# Designing a minibinder for a TerB family protein

A tyrosine on a target helix, surrounded by side chains from both ends of the binder, marks this site on the TerB family tellurite resistance protein of Aliarcobacter cryaerophilus. All structures and binding outcomes here are computed estimates, and none has been measured.

Target sequence: MFLGFLTNDEKKAFLGLAYQIAMIDGEFHEEEKAMMSYYEYESGISLGEEKNEDIKLLSSRIKGQNRVYCMIELLSLAFSDSDYSEDEQKLIGTISAEFNLNEKTIQYLIEWLDRQNKLTKEITDFAKEYQK

Starting binder: QPSKEEVLQMLRKAMERIARRAREAIAEIEEEGGEDSEDEIEAIRKEANRLYSKFWKLLQIVLASN

Predicted structure:
Amino acid sequence: MFLGFLTNDEKKAFLGLAYQIAMIDGEFHEEEKAMMSYYEYESGISLGEEKNEDIKLLSSRIKGQNRVYCMIELLSLAFSDSDYSEDEQKLIGTISAEFNLNEKTIQYLIEWLDRQNKLTKEITDFAKEYQK
Amino acid sequence: QPSKEEVLQMLRKAMERIARRAREAIAEIEEEGGEDSEDEIEAIRKEANRLYSKFWKLLQIVLASN
């Protein structure tokens, strides 16, 4: 959704970060596969060697306000199933430190994602009722 | 990079899995029963709806793309 703001190098770094979050437990679940497929489609770039690169090096390739856009997308990925695991939280913590984003900012982004999902649910609920 | 059709298929597959897992979890609670069955079922529905709506939104974005 926000990947259009990124440069091509930043998109490659983002895909590497996203893949490593998705694979943190060694298993690639259907929800995370769908999210990764969406990210590749939106960015127009395929995941490459960045899947094996160091998290801190990948993080350093993303600059300025694009760090906020990447973090919100990475948080969205972490919430793509019911489980925001401690390992995912630790990895998000490492990335947020490299982005110089404090805990208050991360909490704001999480709350923003929750509000966005509630607005989407309002329309899906309305549409379901309309089809009755 | 995946094609539009491949992404749509992956998103629909995730949505179907979310709905299936919710139905299975609810069915198990209904078979066992218990003091808090209705609260557990409602929590499962609420979380499944959250996830479904999230992937539904991504699906609409891809459908609208060129």

That tyrosine is target Y41. The 66-residue binder lays two helices across a site that also includes target M35, Y38 and the acidic E30 and E31. Residues belong to the binder unless marked as the target's. Each round alters the working design, meaning the best so far, and is compared with it.

## Round 1: K54T, L58W, S65V

What do threonine and tryptophan in helix 2, plus valine near the C-terminus, do?

Prediction: The effect on binding is strongly negative, and no reliable pose emerges. Threonine probably cannot reproduce K54's hydrogen bonds to target S76, and valine lacks the hydroxyl that S65 offers target Y41.

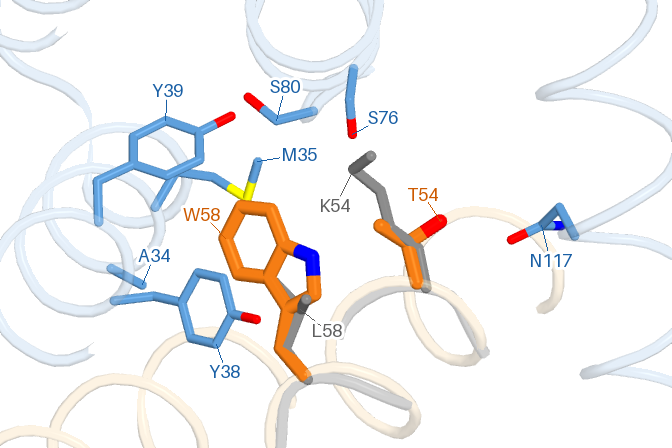
K54T and L58W overlaid on the earlier pose near target M35, Y38 and S76, with old side chains gray, new ones orange and target residues blue. Here and below, any dashes link polar atoms that lie close in one sampled model; the description keeps to bonds found in a majority of the models.

## Round 2: R17E, E47K, L58M

What follows from two charge reversals and a methionine?

Prediction: Binding is essentially unchanged, so the starting design stays. Position 17 loses its salt bridge to target E31, while K47 gains one to target D83, possibly compensating. M58 keeps leucine's contacts with target M35 and Y38.

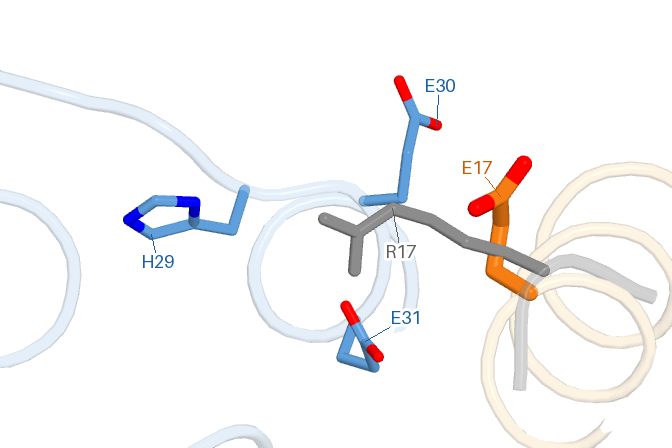
R17E beside target H29, E30 and E31.

## Round 3: S3K, K4T, F55Y

How does the binder take two N-terminal replacements and a hydroxyl on F55?

Prediction: They greatly impair binding, leaving its placement uncertain. K4 originally rests against target Y41, and F55 against target E31, A34, M35 and S80. Either patch might be disturbed.

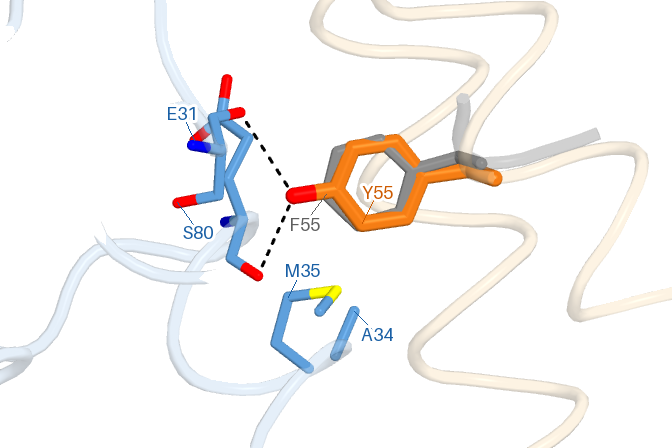
F55Y among target E31, A34, M35 and S80.

## Round 4: M10D, A25K, W56D

What if charges replace three nonpolar side chains?

Prediction: Binding improves, and this becomes the working design. In helix 1, D10 stays against target A34 and adds a hydrogen bond to target S37, whose hydroxyl plausibly suits a carboxylate. K25 makes no lasting contact, and D56 gives up tryptophan's packing on target T120 and T124. No single replacement can be credited.

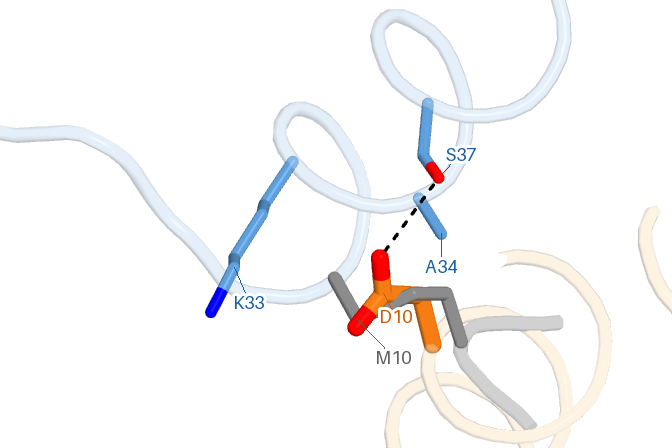
M10D beside target K33, A34 and S37.

## Round 5: L11V, R17T, F55H

How do shorter helix 1 side chains and histidine at 55 fare?

Prediction: The effect is strongly negative. H55 hydrogen-bonds to the backbone of target E31 but loses target A34 and M35, suggesting that a polar bond poorly replaces nonpolar packing here. V11 and T17 keep their predecessors' contacts.

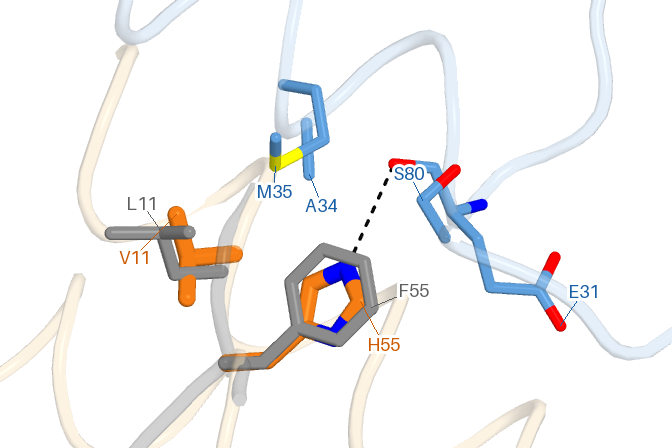
F55H and L11V near target E31, A34 and M35.

## Round 6: Q1L, D10M, F55M

What comes of an N-terminal leucine and two methionines?

Prediction: They impair binding. L1 touches more of the loop around target G44, but M10 loses the hydrogen bond to target S37 and M55 no longer reaches target A34. Those losses may outweigh the gain.

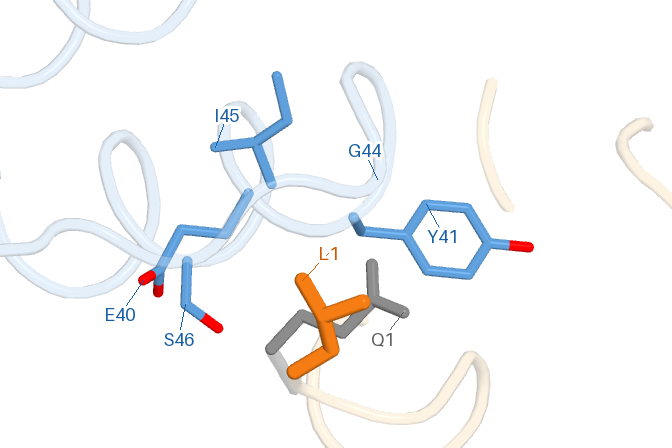
Q1L beside target E40, G44, I45 and S46.

## Round 7: K4I, K13Y, K57L

What happens when three lysines become uncharged?

Prediction: Binding is severely impaired, with no dependable pose. Previously, K4 meets target Y41, K57 meets target T120, and K13 grazes target E30. Removing positive charge may weaken attraction to this acidic target.

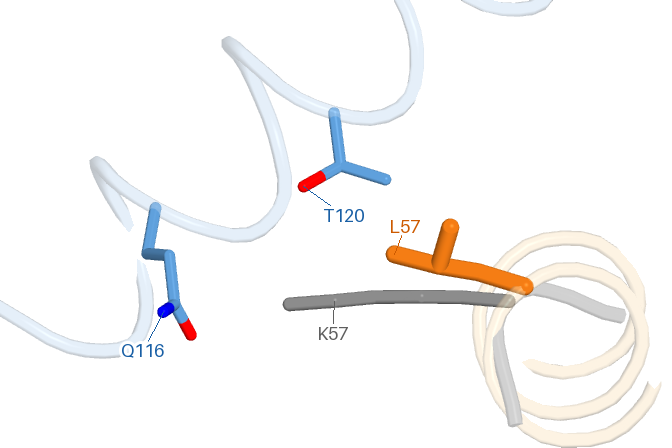
K57L overlaid on the earlier pose near target Q116 and T120.

## Round 8: A14K, L58M, V62A

How does methionine at 58 fare with a larger residue 14 and a smaller residue 62?

Prediction: The effect is strongly negative, and the binding position is unresolved. Since L58M is tolerated in round 2, suspicion falls on lysine crowding the spot by target E31, or alanine uncovering target Y38 and Y41.

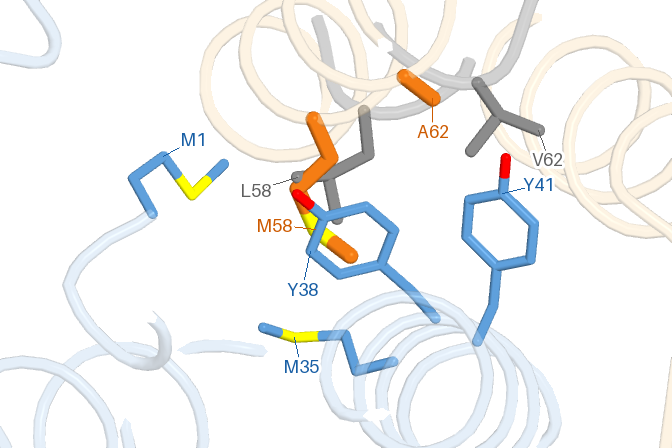
L58M and V62A near target M35, Y38 and Y41.

## Round 9: R17H, K54I, F55Y

What does tyrosine at 55 do alongside histidine and isoleucine?

Prediction: The combination impairs binding. Y55 and H17 both gain hydrogen bonds to the target, but I54 loses the bonds to target S76 and the packing on target M35. Lysine's long chain and terminal amine may matter more than those gains.

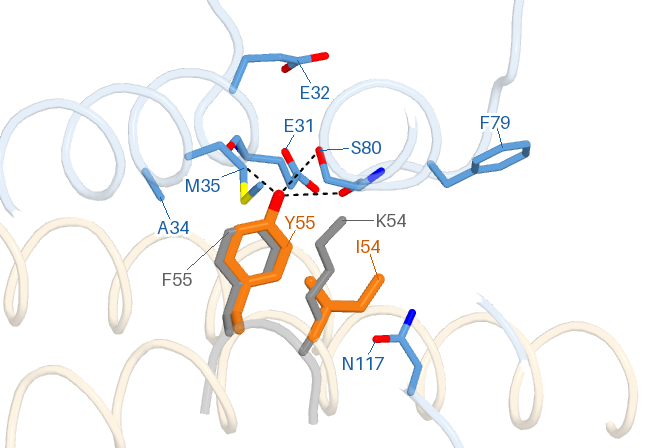
F55Y and K54I near target E31, M35, F79 and S80.

## Round 10: Q1S, E31A, R50L

What if the binder's Q1, E31 and R50 all shrink?

Prediction: The effect is positive, and all three replacements enter the working design. S1 adds hydrogen bonds to target G44 and S46. L50 trades a bond to the backbone of target F79 for packing against target K118 and K121, whose hydrocarbon stems probably suit leucine. Binder A31 has no stable contact. Elsewhere, R17 gains a salt bridge to target E30, and the individual contributions remain unknown.

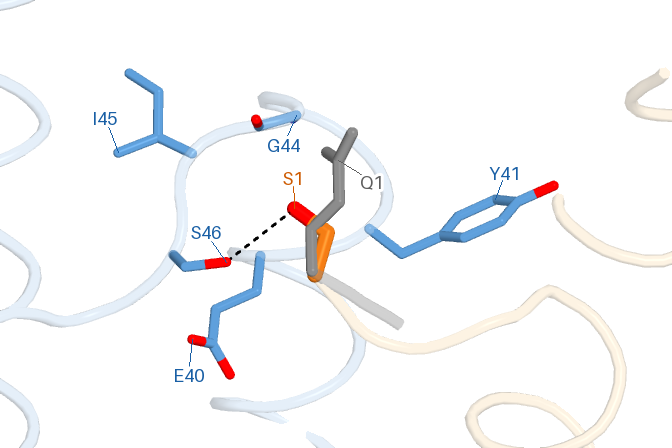
Q1S beside target G44, I45 and S46.

## Round 11: R12E, N49E, S53A

Do two glutamates and an alanine shift the balance?

Prediction: Binding holds about level, and the working design is retained. E49 settles against target K121, A53 keeps serine's contact with that lysine, and E12 stays out of the interface.

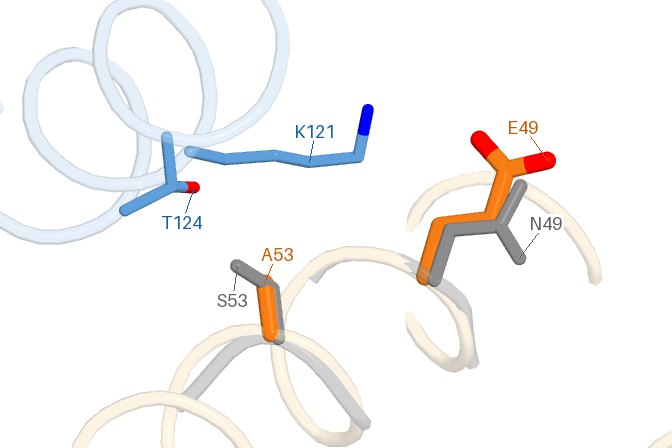
S53A and N49E near target K121 and T124.

## Round 12: K4R, R21E, F55W

What results from arginine at 4, a reversed charge and a larger ring?

Prediction: Binding is greatly impaired. R4 and W55 preserve the earlier packing, but E21 loses arginine's links to target D81 and D83 and sits near target E31. Repulsion is a plausible cause, although K54 also loses contact with target M35.

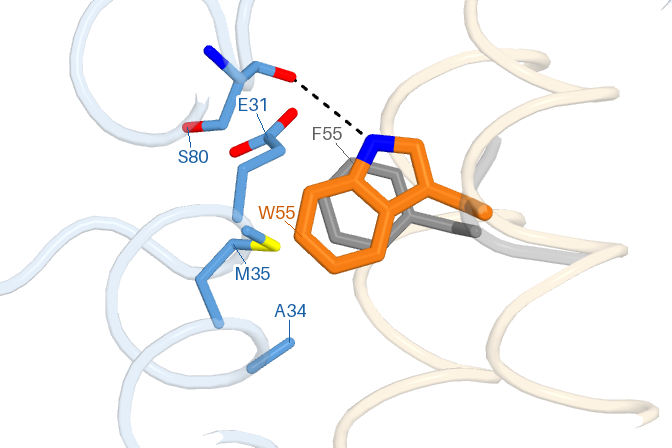
F55W among target E31, A34, M35 and S80.

## Round 13: S53H, K57P, L58Y

How does helix 2 respond to histidine, proline and tyrosine?

Prediction: The effect is large and negative. Y58 touches more of the target, but H53 slips off target K121, and L51, K54 and F55 each lose packing. Proline, lacking a backbone hydrogen-bond donor, may distort the helix.

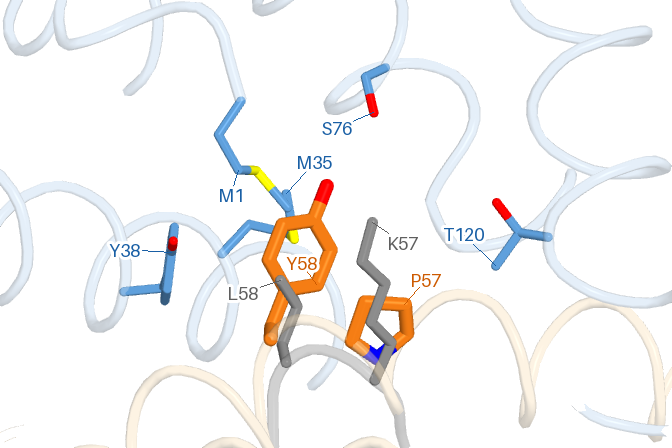
L58Y and K57P near target M35, Y38 and T120.

## Round 14: E16D, L51I, D56Y

What do two conservative replacements and a tyrosine bring?

Prediction: There is no appreciable change, and none is kept. I51 shifts from target S80 to S82, while D16 has no persistent contact. Y56 exchanges a salt bridge with target K128 for packing on target T124 and K128, perhaps an even trade.

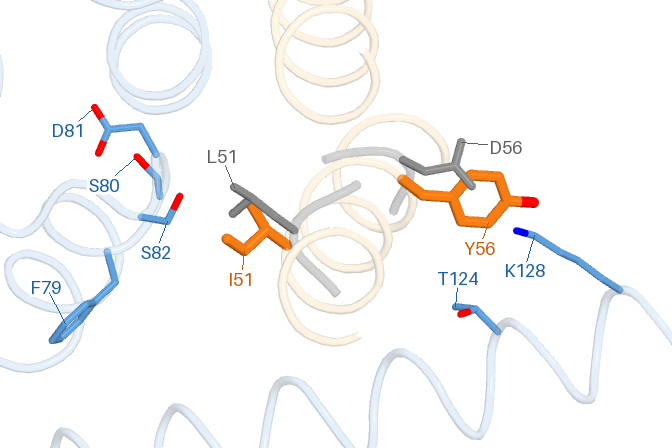
L51I and D56Y near target S80, S82, T124 and K128.

## Round 15: L11E, I18F, L50V

What if one aliphatic residue turns acidic, another grows and a third shrinks?

Prediction: This sharply impairs binding, and no convincing complex forms. L11 only brushes target A34, so a charge there might disturb the binder's own fold. The other replacements may upset packing at target E31, K118 and K121.

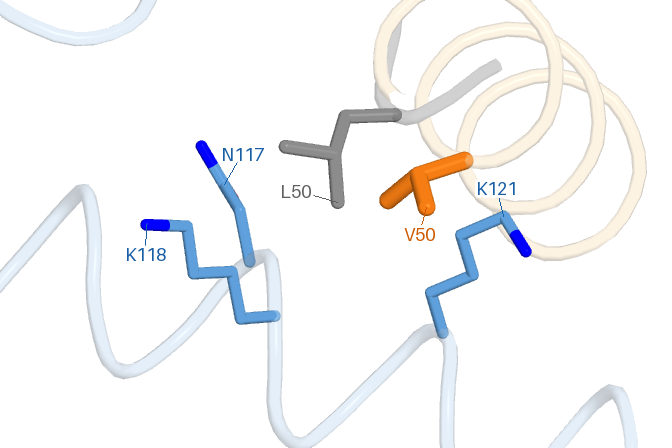
L50V overlaid on the earlier pose near target N117, K118 and K121.

## Round 16: P2L, L11Y, L51H

How do leucine at 2 and rings at 11 and 51 perform?

Prediction: Their effect is strongly negative. P2 normally nestles against target S37, E40 and Y41, and L51 against target S80. Without a trustworthy pose, the cause stays open.

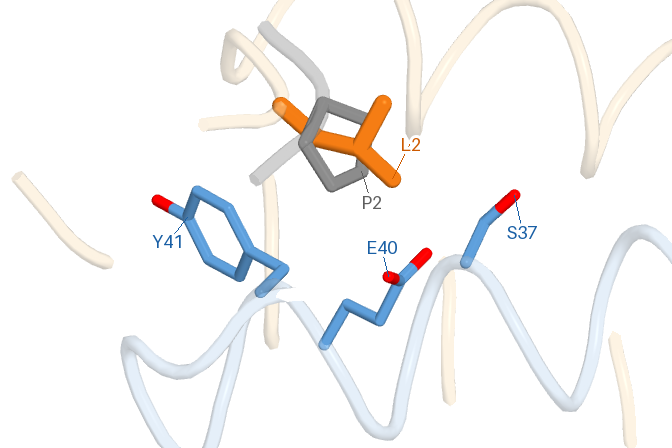
P2L beside target S37, E40 and Y41.

## Round 17: K4Q, L50W, L51M

What follows from glutamine at 4 and replacing the neighboring leucines?

Prediction: Binding is heavily impaired. Q4 still meets target Y41, but W50 moves from target K118 and K121 to N117, and M51 from target S80 to D81 and S82. R21 loses its bond to target D81, suggesting that added bulk disrupts this patch.

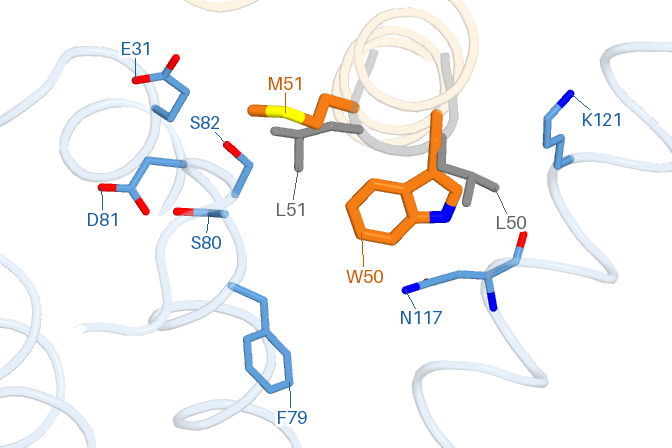
L51M and L50W near target S80, D81, N117 and K121.

## Round 18: R17T, R21K, K54L

What happens when three basic residues are replaced, one staying positive?

Prediction: The effect is strongly negative, and the binder cannot be placed reliably. Threonine cannot form R17's salt bridges to target E30 and E31, nor leucine K54's side-chain bonds to target S76. K21 may only partly substitute for arginine.

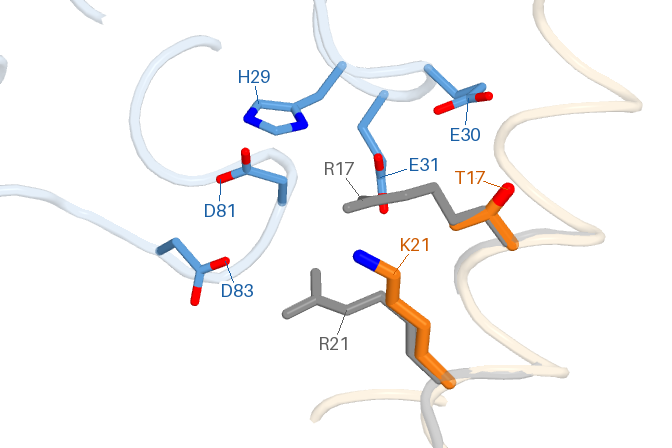
R17T and R21K overlaid on the earlier pose near target E30, E31, D81 and D83.

## Which design comes out ahead?

The round 10 design carries Q1S, M10D, A25K, E31A, R50L and W56D, and is predicted to bind far better than the start.

Final binder: SPSKEEVLQDLRKAMERIARRAREKIAEIEAEGGEDSEDEIEAIRKEANLLYSKFDKLLQIVLASN

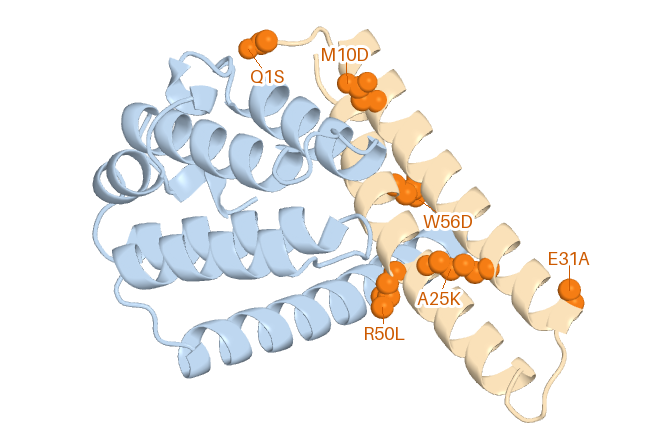
The final complex, with the target pale blue, the binder pale orange and side chains that differ from the start as orange spheres.

## What does this target want from a binder?

The predictions favor phenylalanine at 55 against target A34 and M35, beside a lysine at 54 that hydrogen-bonds to target S76. Every variant replacing either fares worse, though always with other changes present. P2, K4, V7, L58, V62 and S65 cover the patch formed by target Y38 and Y41.

Around this center, the favored design has arginines at 17 and 21 facing target acids, small polar residues at 1 and 10 bonding to target serines, and leucine at 50 against target lysines. Positions 49, 53 and 56 appear more permissive.

The predictions argue against negative charge at 21, proline within helix 2, great bulk at 50 and removing several lysines together. Extra hydrogen bonds or contacts do not appear to repay disruption of the central packing.